Tuning a minibinder against a VOC domain-containing protein

A proline in a surface loop, flanked by a glycine and a glutamate, marked the site on this VOC domain-containing protein where a helical, 90-residue minibinder was modelled.

The target sequence was: MDKRLLDEDEVMQICFVTDDVVKSAQWFSDLTGKPMPQEGRAAEPEEAKAIYNGQSAEVGCRIMMFKFGNIDVEFLQPGPEKSAWRDLLEEKGPGCHHIAFRTRNLTKRDAYLESKGHKLLQRGEFDGSHGRYAYYDTVKDLGVMIELLEFDKDKEAQP

The starting binder was: MNAEDLSDEELIEIFKEGMREMVKTKSPRWVAKLKKYAQGGDLKAFHRFVQYQLGQFPLELQQPIKDALNKMSEEELAALKRDLDEIVRQ

Every structure and outcome here came from computation, with no assay behind it. In the starting model, binder Y37 and F49 rested against that proline, target P80, while binder Y52 lay across target C61, R62, P78 and G79. Salt bridges surrounded this patch. Each mutant was built from, and compared with, the best design so far, called the incumbent.

The predicted effect of Q63T on binding was a large improvement. In the binder's fourth helix, glutamine had only grazed target D20, and threonine made no steady contact, so the contacts did not explain the gain. T63 was carried forward.

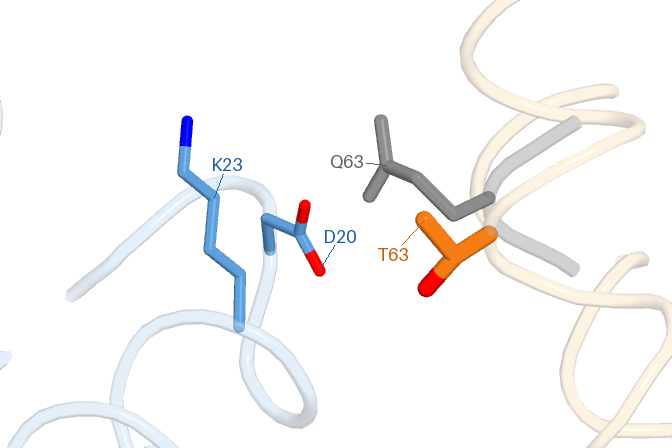
Q63T near target D20 and K23, with the old side chain gray, the new one orange and target residues blue. Only one of the repeated predictions is pictured each time, with dashes for its possible hydrogen bonds; the description keeps to bonds found in a majority of the models.

For K33Q+F49L, computed binding stayed about level. Position 33, in the second helix, gave up its salt bridge to target E81, while leucine in the third helix still met target P80. Neither that bridge nor the ring at 49 seemed essential. The incumbent stayed.

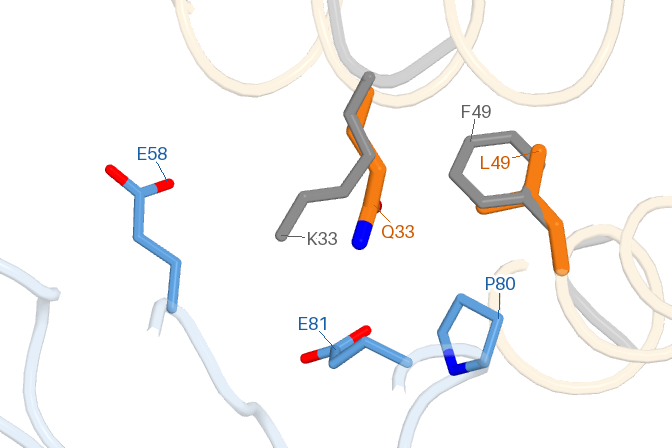
K33Q+F49L beside target E58, P80 and E81.

With Y52F in the binder, predicted affinity held. This third-helix residue lost its hydrogen bond to the backbone of target C61, but the ring covered the same patch plus target G60, suggesting that it mattered more than the hydroxyl. The change was not adopted.

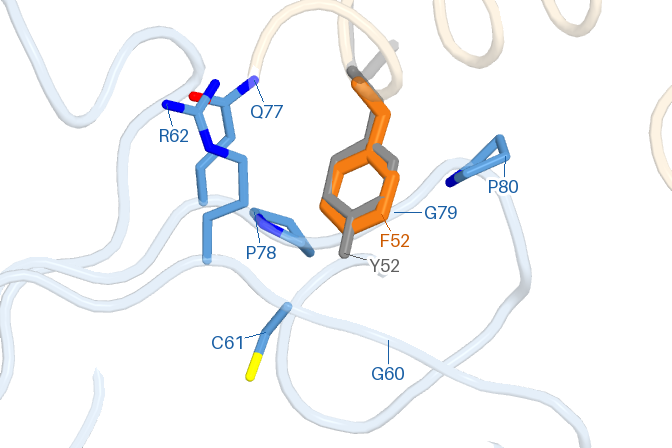
Y52F against target G60, C61, R62, P78 and G79.

The modelled effect of Y37F+L54A was neutral. Phenylalanine in the second helix touched target P80 as tyrosine had, and alanine in the third gave up only a faint contact with target R62. Binder T63 now hydrogen-bonded to target D20, but the incumbent remained.

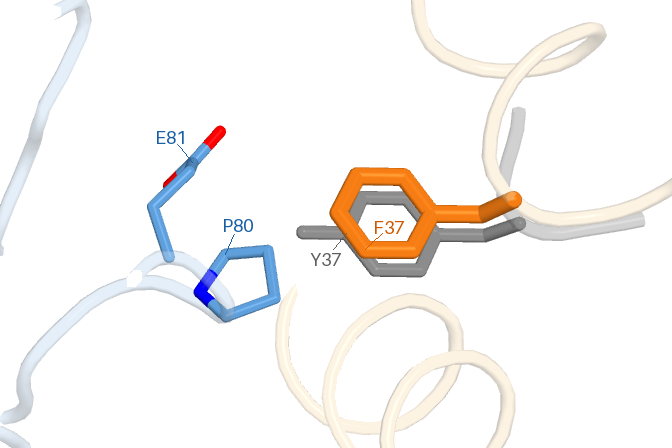
Y37F beside target P80 and E81.

For Y52K, computed binding fell sharply. The binder could no longer be placed reliably, so no new contacts could be read. Replacing a broad ring with a flexible, positive chain near target R62 probably cost packing and added repulsion. It was discarded.

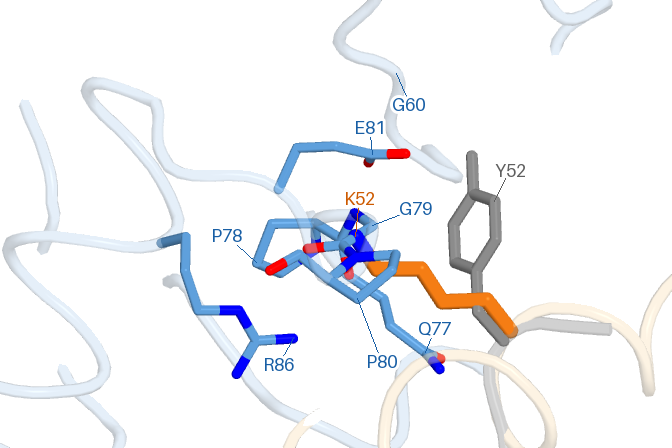
Y52K laid onto the earlier design's pose, near target Q77, P78, G79 and P80.

With L54F+Q62L, predicted affinity dropped steeply. Binder L54 had been marginal to the interface, and binder Q62, in the fourth helix, had hydrogen-bonded to target R62. The mutant had no dependable pose. Extra bulk or the missing polar group could have been responsible, and neither change was kept.

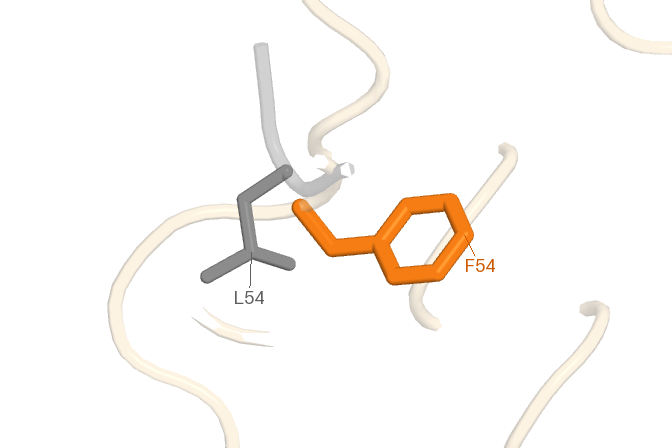
L54F, with no target residue close enough to draw.

The predicted effect of A45Q+R48Y was an improvement. Binder R48, in the third helix, had formed a salt bridge with target E90 but sat near the equally positive target R86. Tyrosine lay against target P80, R86 and E90 and hydrogen-bonded to E90, plausibly keeping a polar link without the repulsion. Q45 brushed target P80 and E81. The credit could not be divided, and both entered the incumbent.

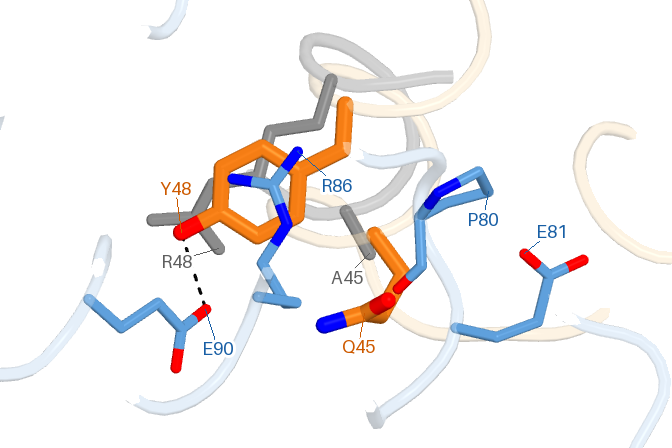
A45Q+R48Y among target P80, E81, R86 and E90.

For L59I, computed binding was essentially unchanged. Both greasy side chains met target V22 from the fourth helix, which apparently tolerated either shape. Leucine stayed.

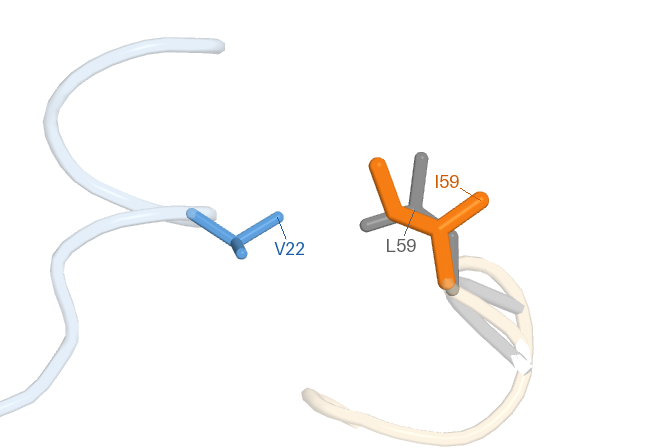
L59I beside target V22.

With Q45M+L59I, predicted affinity fell a long way. Since L59I alone had been neutral, suspicion fell on methionine, which lost glutamine's light touch on target E81. A polar group may suit this charged edge better, though so small a contact hardly explained the loss. The pair was rejected.

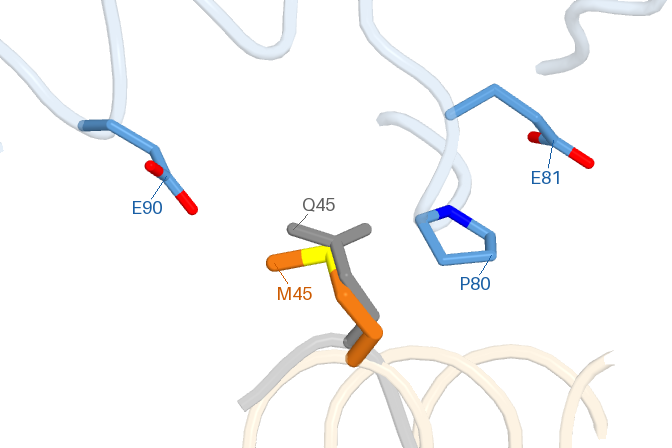
Q45M near target P80, E81 and E90.

The modelled effect of Q51V+Y52F was an improvement. Valine, in the third helix, kept glutamine's slight contact with target Q77 and also grazed target D19. Phenylalanine again lost the backbone hydrogen bond but now reached target P80, and binder K66 formed a salt bridge with target D20. The earlier neutral result for Y52F hinted at a role for valine, but came from a different incumbent. Both were carried forward.

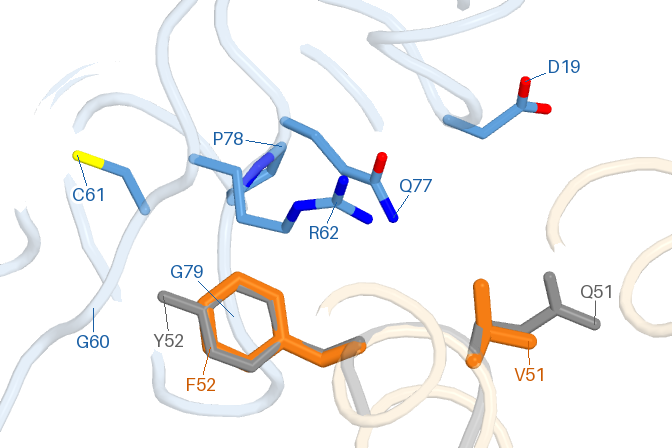
Q51V+Y52F near target D19, C61, R62, Q77 and P78.

For Y48E+F49Q, computed binding showed a large decrease. Glutamate gained a salt bridge to target R86 but lost tyrosine's hydrogen bond and faced the like charge of target E90. Glutamine still touched target P80, though with a polar group replacing a ring. Either change could have hurt, and both were dropped.

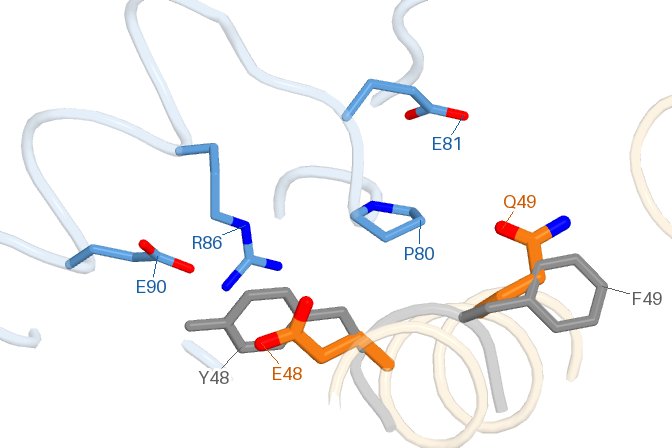
Y48E+F49Q beside target P80, R86 and E90.

With F52W, predicted affinity fell. Tryptophan touched the same target residues as phenylalanine, so the contacts offered no explanation, though the larger ring may have fitted less well. F52 stayed.

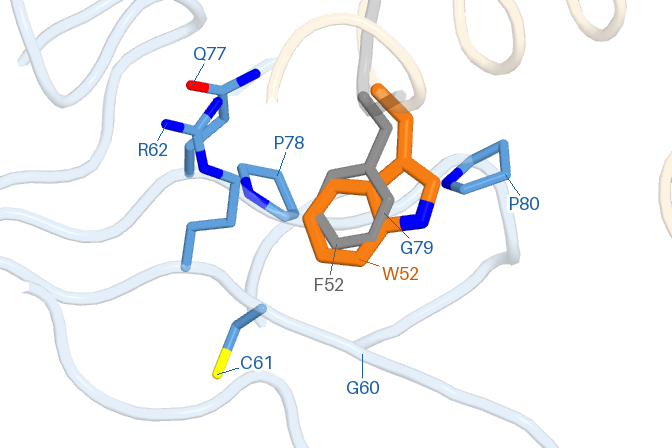
F52W over target G60, C61, R62, P78, G79 and P80.

The predicted effect of F52M+G55E was a large reduction. Methionine reached target Q77 but lost target G60 and P80. One helical turn along, glutamate replaced glycine's faint contact with a salt bridge to target R62, yet also approached the negative target E39. The missing ring, the repulsion or both may have outweighed the bridge. The incumbent stood.

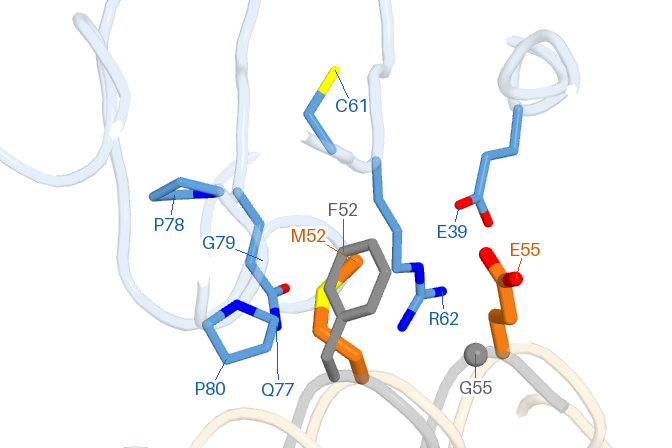
F52M+G55E near target E39, R62, Q77 and P78.

For K44A+F49W, computed binding decreased greatly. Alanine in the third helix gave up a slight contact with target E90. Tryptophan still met target P80, but the binder shifted, losing its salt bridges from R29 to target E46 and from K33 to target E58 while making new contacts with target E44. The bulkier ring may have displaced it, although it was not tested alone. Neither change was kept.

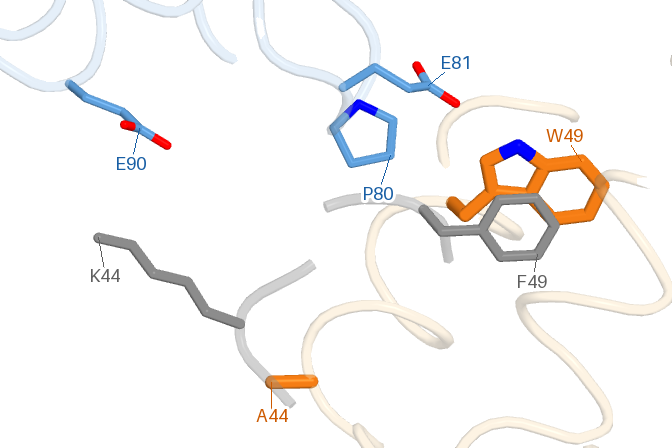
K44A+F49W near target P80, E81 and E90.

With L54H, predicted affinity dropped sharply. Leucine had only skimmed target R62, yet histidine left the binder without a trustworthy placement. Alanine had been tolerated here and both mutants bearing rings had lost their pose, so a ring may have disturbed the binder's own packing. L54 remained.

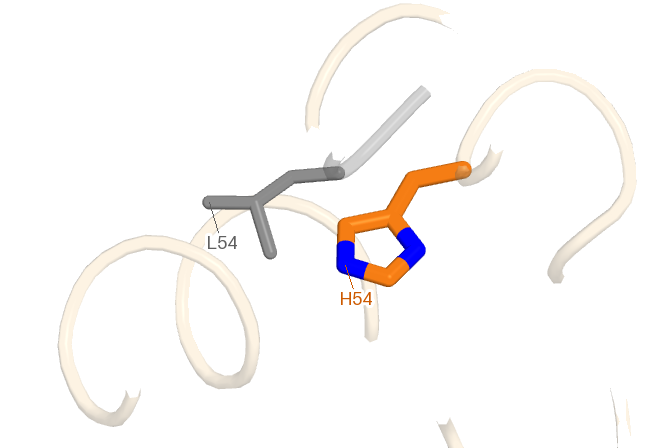
L54H, with no target residue near enough to show.

The modelled effect of T63Q was a large reduction. In this incumbent, threonine hydrogen-bonded to target D20, whereas the restored glutamine merely grazed it. The result agreed with the first mutant and suggested that a short hydroxyl-bearing side chain suited this spot. T63 was retained.

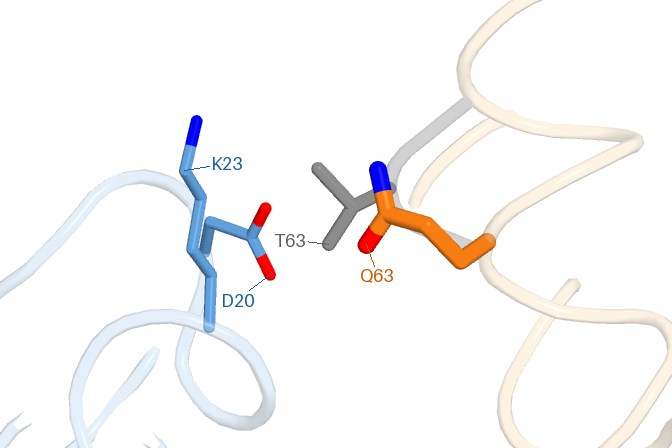
T63Q near target D20 and K23.

For G55Q+K66A, computed binding increased. Glutamine lay against target E39 and R62 and hydrogen-bonded to E39, engaging both without glutamate's charge. Alanine, in the fourth helix, surrendered a salt bridge to target D20 but also removed a positive charge near target K23, which binder T63 now touched. Either change might have helped, and both were adopted.

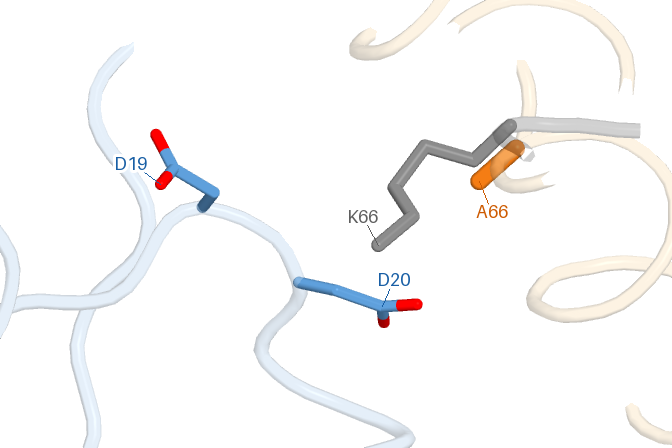
K66A near target D19 and D20.

That mutant was the best overall, with a confidently modelled interface and predicted binding far better than the start. It carried A45Q+R48Y+Q51V+Y52F+G55Q+T63Q's reverse, Q63T, together with K66A.

Its sequence was: MNAEDLSDEELIEIFKEGMREMVKTKSPRWVAKLKKYAQGGDLKQFHYFVVFQLQQFPLELQTPIADALNKMSEEELAALKRDLDEIVRQ

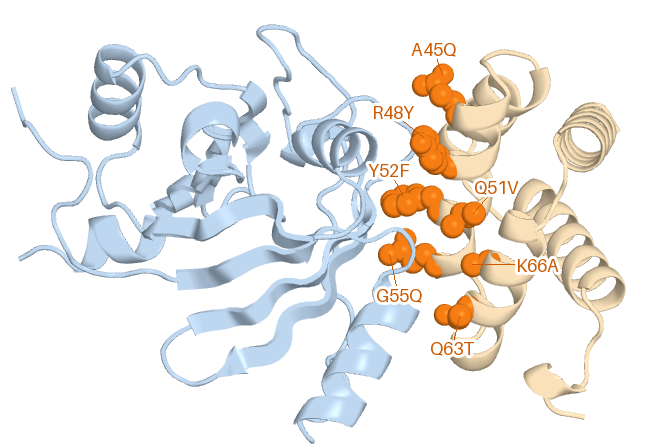
The final complex, with the target pale blue, the binder pale orange and side chains that differ from the start as orange spheres.

The predictions favored a single aromatic ring at binder position 52, covering target G60 to R62, P78 and G79, and hydrophobic side chains of moderate size at binder 37, 49 and 59, against target P80 and V22. Where the target set opposite charges together, the better designs used uncharged hydrogen-bonding residues: binder Y48 by target R86 and E90, Q55 by target E39 and R62, and T63 by target D20 and K23. Threonine at 63 had the clearest individual support. The best design also kept binder Q62 bonded to target R62, and binder R29 and K33 paired with the target's glutamates.

The predictions argued against lysine or tryptophan at binder 52, a ring at 54 and glutamine at 63. On the weaker evidence of paired changes, they also disfavored methionine at 45 or 52, tryptophan or glutamine at 49, and glutamate at 48 or 55, where a salt bridge came with a like-charged neighbor.